Designing a nanobody against a YbjN domain-containing protein

How can one binder suit a surface that mixes oily side chains, charged groups and exposed loop backbone? This site on a YbjN domain-containing protein from Actinomycetota poses that problem: burying nonpolar surface pays, but polar groups stripped of water need new partners.

Target sequence: MADTAAIIESTLAGAELPWESPEPGSYVVQLPGTRKLSTTCSLKVGKHSLSVNAFVIRHPDENEAGVHRWLLERNLKLYGLGYAVDRLGDIYLTGRLPLAVVTPDELDRLLGTVLEAADGAFNTLLELGFADAIRREYAWRVSRGEPTRNLDAFTHLTRPSD

Starting nanobody: QLQLVETGGGLVKPGGSLRLSCVVSGFSLSRLDLAWVRQAPGKELEWVSTIDQGISVKYYEDSVRGRFTISTDNAKNTLYLQMSSLKPEDTAVYYCARAIGDDFVLPLGGSPWGQGTQVTVSS

Computed backbone of the complex, before any changes:
Amino acid sequence: MADTAAIIESTLAGAELPWESPEPGSYVVQLPGTRKLSTTCSLKVGKHSLSVNAFVIRHPDENEAGVHRWLLERNLKLYGLGYAVDRLGDIYLTGRLPLAVVTPDELDRLLGTVLEAADGAFNTLLELGFADAIRREYAWRVSRGEPTRNLDAFTHLTRPSD
Amino acid sequence: QLQLVETGGGLVKPGGSLRLSCVVSGFSLSRLDLAWVRQAPGKELEWVSTIDQGISVKYYEDSVRGRFTISTDNAKNTLYLQMSSLKPEDTAVYYCARAIGDDFVLPLGGSPWGQGTQVTVSS
């Protein structure tokens, strides 16, 4: 545990990531993204393993089956992590590493993978799970002459097709 | 059925303080992530702050960090924005919103947005 905690703290400091430790052996890290402002990642040192949990997105408004299928298909491409749905329907990335393999390089790679997977999935998950809300907001903005720049990633949802 | 009321705006001098409130009835805020957005005259909607209630994290746009504080009172189904050290560039109509991620926001009750509350900072 002492070696693992030192590795975590030195890795986070070296990467200049914002972090805090709410209790011994627990770390909450903010991973800055480009599609999401930040991915909140929890690291917890257990007796035999390091647990990783990162928040991706809240429970979808719609198309739960399509969202879940997409997540399962993407899991085939992930290394050491998987998308998961909690009992409230919220979406996380989760994984566990044996303490023996926690090195500075492996931890840095893990954090990079978490960020890439959570940030990289964000627009697709919005599109699949919040399509109706996005369409309504776009239509409202158009009807008022308001800018639609923040919805540019969703043009195939917002194009007139009807 | 849905009622959403933004209040607490007004005219203040630079350096002043205001507390904005968003009171909602018809659905519960406690399972949502919540945000404030603002729109200055002639400008686009701008994200201001988000409170992620599920992981207990608050986010702020750079220009308001240290001056504004977002909070909730779930017993009153109310979202707050405490504003201090107000500047002329904070002049805008402020709206409450739902957040999906930290700065991706949508209207709380769906489109359209509510009426908002006007904040005017002028000497």
């Amino acid at each position: 545990m002492a070696d693992t905690a030192a590795i975590i703290e030195s890795t986070l400091a070296g990467a200049e990531l914002p972090w805090e430790s709410p209790e011994p052996g627990s770390y909450v890290v903010q991973l800055p993204g480009t599609r999401k402002l930040s991915t909140t990642c929890s690291l917890k040192v257990g007796k035999h393993s390091l647990s990783v949990n990162a928040f991706v997105i809240r429970h979808p408004d719609e198309n739960e089956a399509g969202v879940h299928r997409w997540l399962l298909e993407r899991n085939l491409k992930l290394y050491g992590l998987g998308y998961a749905v909690d009992r409230l329907g919220d979406i996380y990335l989760t994984g566990r590493l044996p303490l023996a393999v926690v090195t500075p390089d492996e931890l840095d790679r893990l954090l990079g993978t978490v960020l890439e997977a959570a940030d990289g999935a964000f627009n697709t998950l919005l599109e699949l799970g919040f399509a109706d809300a996005i369409r309504r907001e776009y239509a409202w903005r158009v009807s008022r002459g308001e800018p639609t720049r923040n919805l540019d990633a969703f043009t195939h949802l917002t194009r007139p097709s009807d | 059925q849905l009622q959403l009321v933004e209040t607490g705006g007004g005219l203040v001098k630079p350096g002043g303080s205001l507390r904005l409130s968003c009171v909602v009835s018809g659905f519960s805020l406690s399972r949502l992530d919540l945000a404030w957005v603002r729109q200055a005259p002639g400008k686009e909607l701008e994200w201001v702050s988000t409170i992620d209630q599920g992981i207990s994290v608050k986010y702020y746009e750079d220009s308001v960090r240290g001056r504004f504080t977002i909070s909730t009172d779930n017993a009153k189904n109310t979202l707050y924005l405490q504003m201090s050290s107000l500047k002329p560039e904070d002049t805008a109509v402020y709206y409450c919103a739902r957040a999906i991620g930290d700065d991706f926001v949508l209207p709380l009750g769906g489109s359209p947005w509510g009426q908002g509350t006007q904040v005017t900072v002028s000497s």

All structures and outcomes here are computed, and none has been confirmed by experiment. Each step mutates the running best. Target residues are labelled as such, and all others belong to the nanobody, whose binding loops are CDR1, CDR2 and CDR3.

Step 1. What do D102L, D103S and V105P do in CDR3? Result: Predicted binding is improved, and all three are kept. L102 still rests against target L37, with a hydrogen bond between their backbones replacing the aspartate's bonds. S103 and P105 only graze the target, while F104 loses several hydrophobic contacts. Shedding two charges may help, but no mutation can be credited alone.

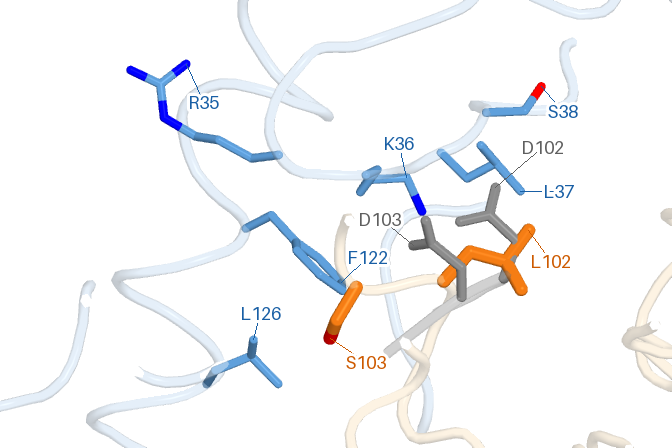
D102L and D103S near target R35, L37 and S38, with old side chains gray, new ones orange and target residues blue. The close-ups each come from a single predicted structure, whose polar contacts are dashed; the text goes by what most predictions agree on, which may be fewer bonds.

Step 2. How do L102K and L106W fare in CDR3? Result: The variant is far less likely to bind, by the model, and cannot be placed reliably. A charge beside target L37 may be to blame, as may extra bulk where L106 brushes target R141 and N150.

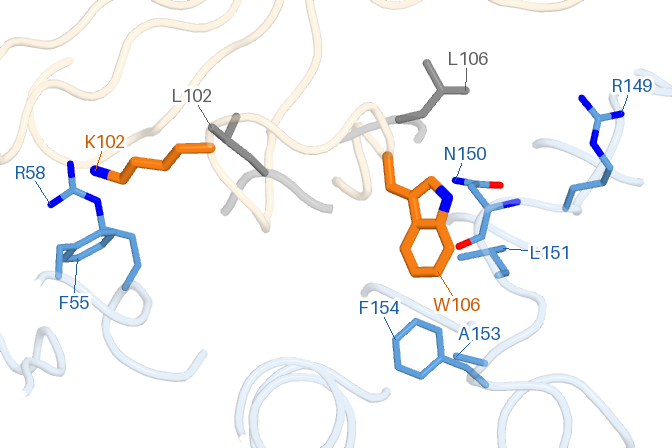
L102K and L106W overlaid on the earlier pose, with target F55, R58, N150 and F154.

Step 3. What follows from R31Y in CDR1 and R98I in CDR3? Result: The pair is expected to reduce affinity sharply. In the running best, R31 skims target H59 and L88, and R98 forms a salt bridge with target D61. Losing that bridge could matter, but the variant's contacts are too uncertain to tell.

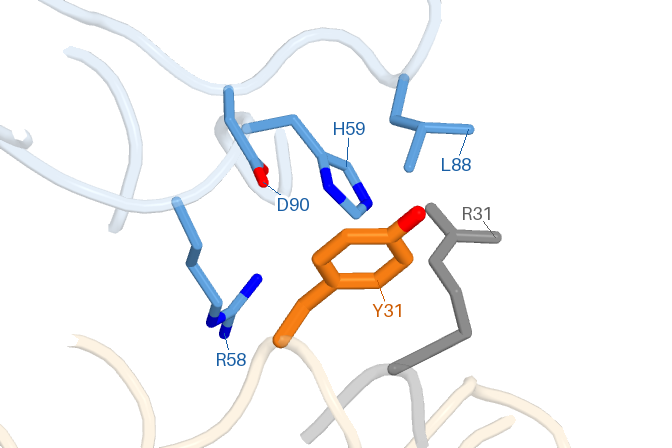
R31Y with target R58, H59, L88 and D90.

Step 4. What about D52F in CDR2 with S111D in CDR3? Result: Predicted binding is essentially unchanged, and neither is kept. Position 52 gives up contact with target F55 and a salt bridge to target R58, while D111 gains a bridge to target R136. The effects may cancel.

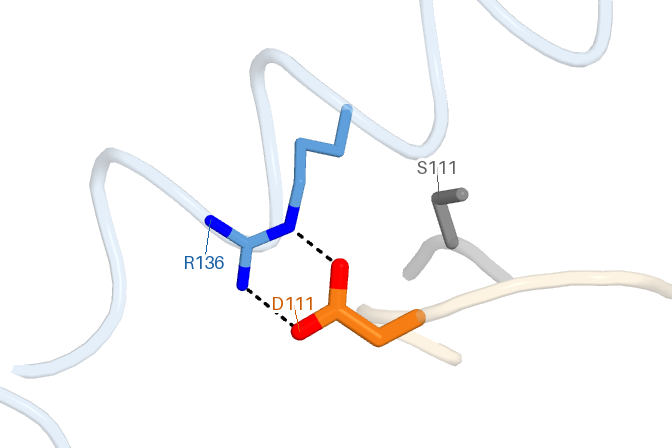
S111D beside target R136.

Step 5. How does the design respond to G54D in CDR2 and I100V in CDR3? Result: It is predicted to bind much worse, with no dependable binding arrangement. Valine may shorten the reach that I100 has to target L126 and F130, or aspartate may fit poorly in glycine's place despite nearby target R58.

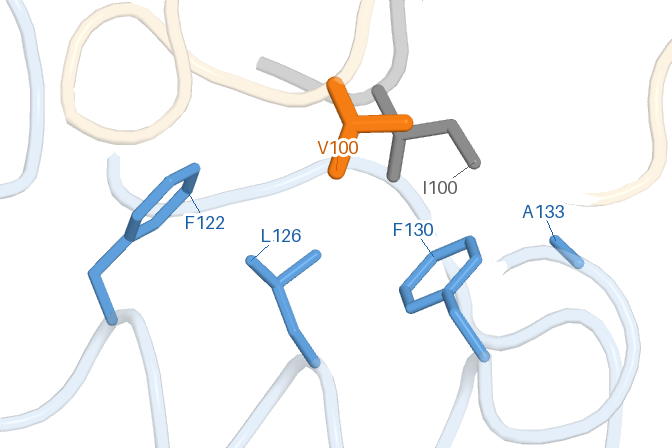
I100V overlaid on the earlier pose, with target L126, F130 and A133.

Step 6. What comes of I55T in CDR2 and F104R in CDR3? Result: They are expected to enhance affinity, and both carry forward. Where F104 hardly meets the target, R104 lies along target T34 to L37 and hydrogen-bonds to the backbone of target G33, R35 and K36. Arginine's reach and hydrogen-bond donors plausibly suit this loop. T55 keeps contact with target T40 but leaves target F55.

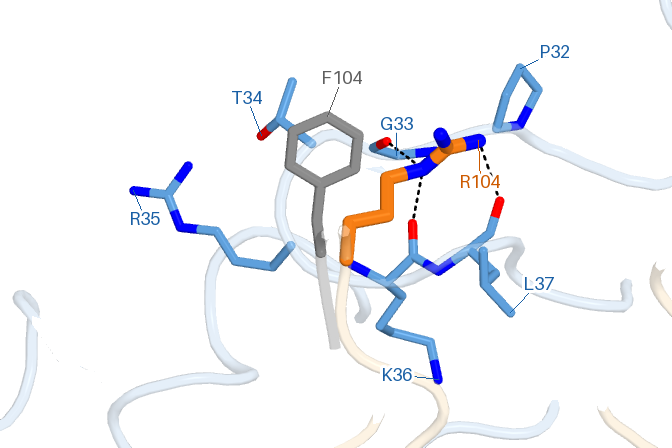
F104R and the target loop from P32 to L37.

Step 7. What happens with D52S and R104W? Result: Predicted binding is greatly reduced. W104 abandons the loop's hydrogen bonds for contact with target N150, and S52 loses the bridge to target R58. Since step 4 tolerates losing that bridge, albeit while gaining another, R104W is the likelier cause.

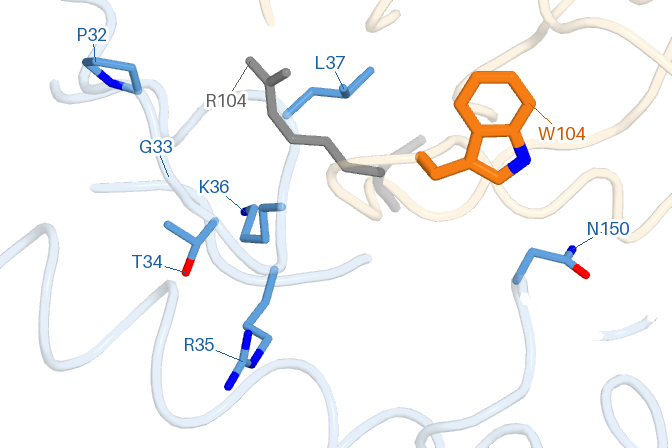
R104W with target P32 to L37 and N150.

Step 8. How do R31K and L102W compare with the running best? Result: By the model, the variant is much less likely to bind, and its placement is uncertain. Lysine may not reproduce R31's combination of a salt bridge to target D90 and a hydrogen bond to target L88's backbone. Tryptophan may disturb the backbone pairing with target L37.

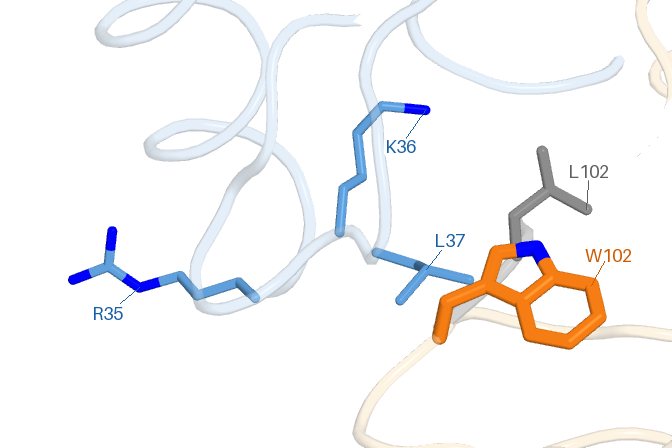
L102W with target R35, K36 and L37.

Step 9. What do S103M and S111E do in CDR3? Result: The design is predicted to bind far worse. M103 keeps contact with target F122 and adds target L126 and F154, while E111 adds a salt bridge to target R136. These apparent gains do not explain the outcome.

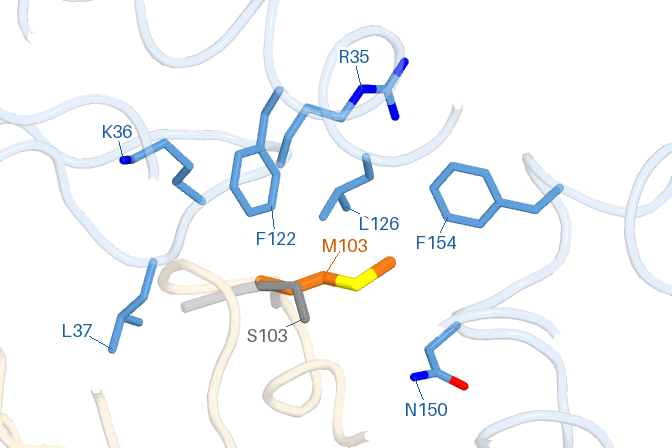
S103M with target L37, F122, L126 and F154.

Step 10. What is the effect of G54A in CDR2 with P107L in CDR3? Result: The variant is more likely to bind, by the model, and becomes the running best. P107 has no stable partner, whereas L107 nestles against target I134, N150, L151 and F154, a largely hydrophobic patch. A54 meets target F55. Both may help by burying nonpolar surface, although framework W113 loses its hold on target E137.

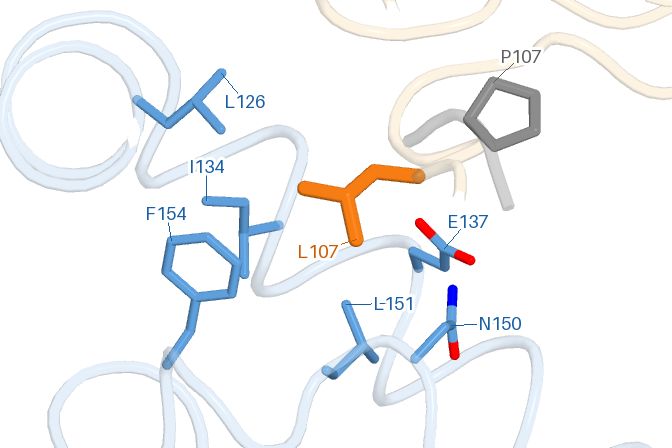
P107L with target I134, N150, L151 and F154.

Step 11. How do I100L and R104P fare? Result: Predicted binding is reduced. L100 trades target F130 and A133 for target L126. Proline, which cannot donate hydrogen bonds, loses R104's loop contacts, and L102's backbone bond to target L37 also disappears. Releasing this loop is a plausible cause.

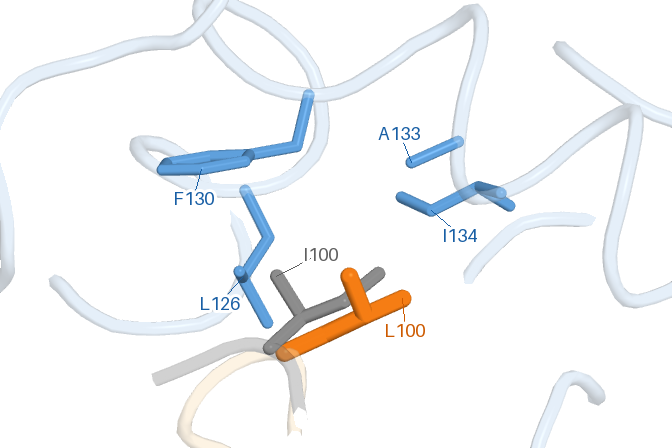
I100L with target L126, F130, A133 and I134.

Step 12. What follows from R98M and L106M? Result: These mutations are expected to reduce affinity. M106 preserves a backbone hydrogen bond to target N150. M98 removes a positive charge near target R136 but also the bridge to target D61, which may cost more than the relief is worth. S30 and L45 lose hydrogen bonds too.

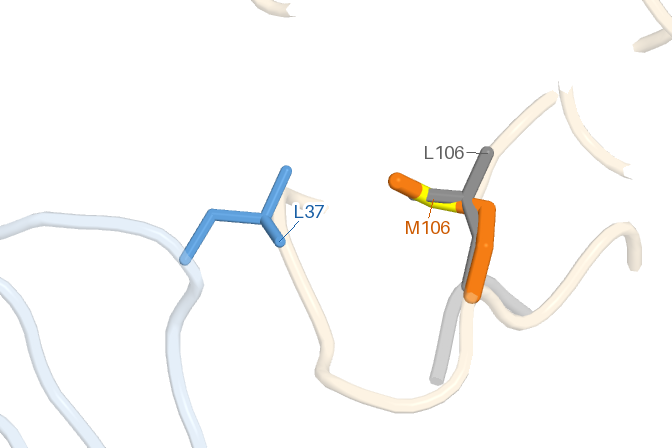
L106M with target L37.

Step 13. What about L32Y in CDR1 with D52N in CDR2? Result: The design is predicted to bind better, and both are kept. L32 only brushes target R58, while Y32 lies against target R58 and H59, whose flat groups can suit an aromatic ring. Position 52 grazes target F55 either way, so the contacts point to tyrosine without isolating its effect.

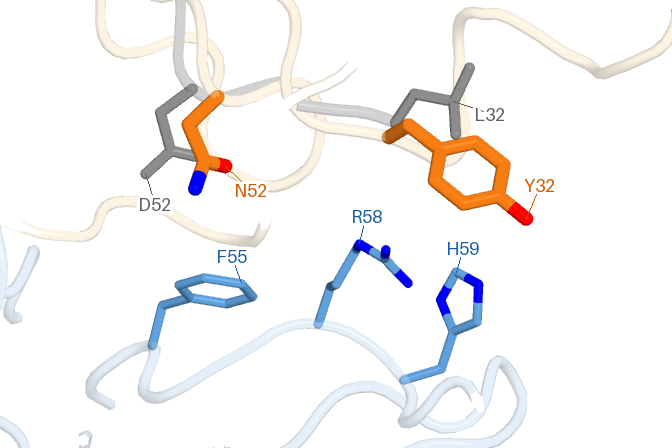
L32Y and D52N with target F55, R58 and H59.

Step 14. What comes of Y59T in CDR2 and P105I in CDR3? Result: The variant is less likely to bind, by the model. The shorter T59 loses tyrosine's contact with target L37 and hydrogen bond to target S38. I105 touches target N150 more lightly than proline does. Either loss could contribute.

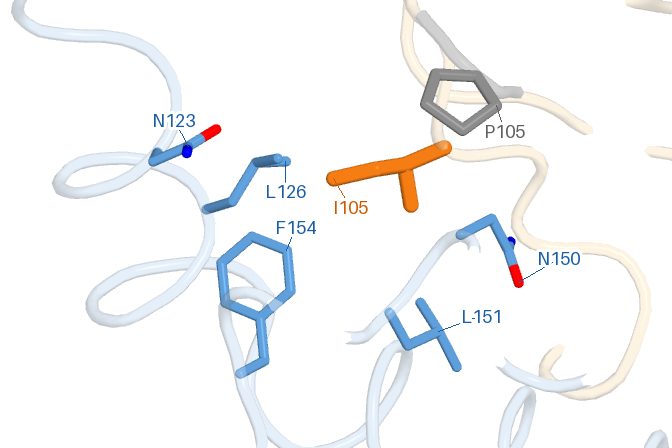
P105I with target N150, L151 and F154, the old binder overlaid on the new pose.

Step 15. How does the design respond to Y59Q and S103V? Result: It is predicted to bind worse. Q59 retains target L37 but not the bond to target S38. V103 sits closer against target F122, while L107 loses target F154. Both replacements of Y59 drop the same hydrogen bond, suggesting that it matters.

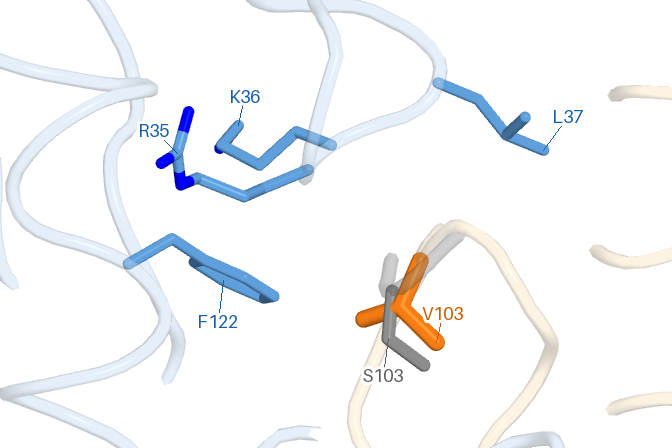
S103V with target R35, K36, L37 and F122.

Step 16. What happens with R31N in CDR1 and T50E in CDR2? Result: Predicted binding is greatly reduced, and no trustworthy complex emerges. R31 engages target H59, L88 and D90, and short, neutral asparagine cannot replace its salt bridge. E50 adds a charge where threonine has no lasting target contact, which may also hurt.

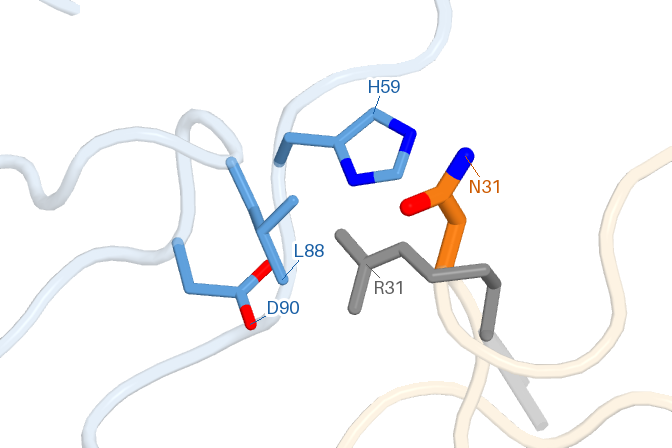
R31N with target H59, L88 and D90.

The overall best is the design from step 13, carrying L32Y, D52N, G54A, I55T, D102L, D103S, F104R, V105P and P107L. It is predicted to bind far better than the start, with a confidently modelled interface.

Final nanobody: QLQLVETGGGLVKPGGSLRLSCVVSGFSLSRYDLAWVRQAPGKELEWVSTINQATSVKYYEDSVRGRFTISTDNAKNTLYLQMSSLKPEDTAVYYCARAIGLSRPLLLGGSPWGQGTQVTVSS

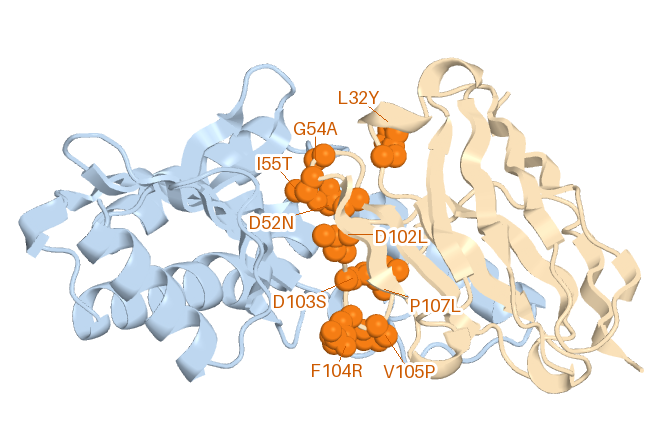
The final complex, with the target pale blue, the binder pale orange and side chains that differ from the start as orange spheres.

What does this target want? In CDR3, the predictions favor arginine at 104 to bond with the target loop's backbone and leucine at 102 beside target L37. They also favor medium-sized hydrophobic side chains, with I100 against target F130 and A133, and L107 against target L151 and F154.

In the other loops, they favor R31 opposite target D90, an aromatic Y32 against target R58 and H59, compact A54 and T55 beside target F55, and Y59 reaching target S38. Framework Q39, E44, L45 and W113 extend the interface across target W140 to R149.

The predictions argue against charge or bulk at 102, proline or tryptophan at 104, and replacing R31, Y59, R98 or I100, although each warning rests on mutations made in pairs. Extra contacts alone do not ensure better predicted binding, as M103 with E111 shows.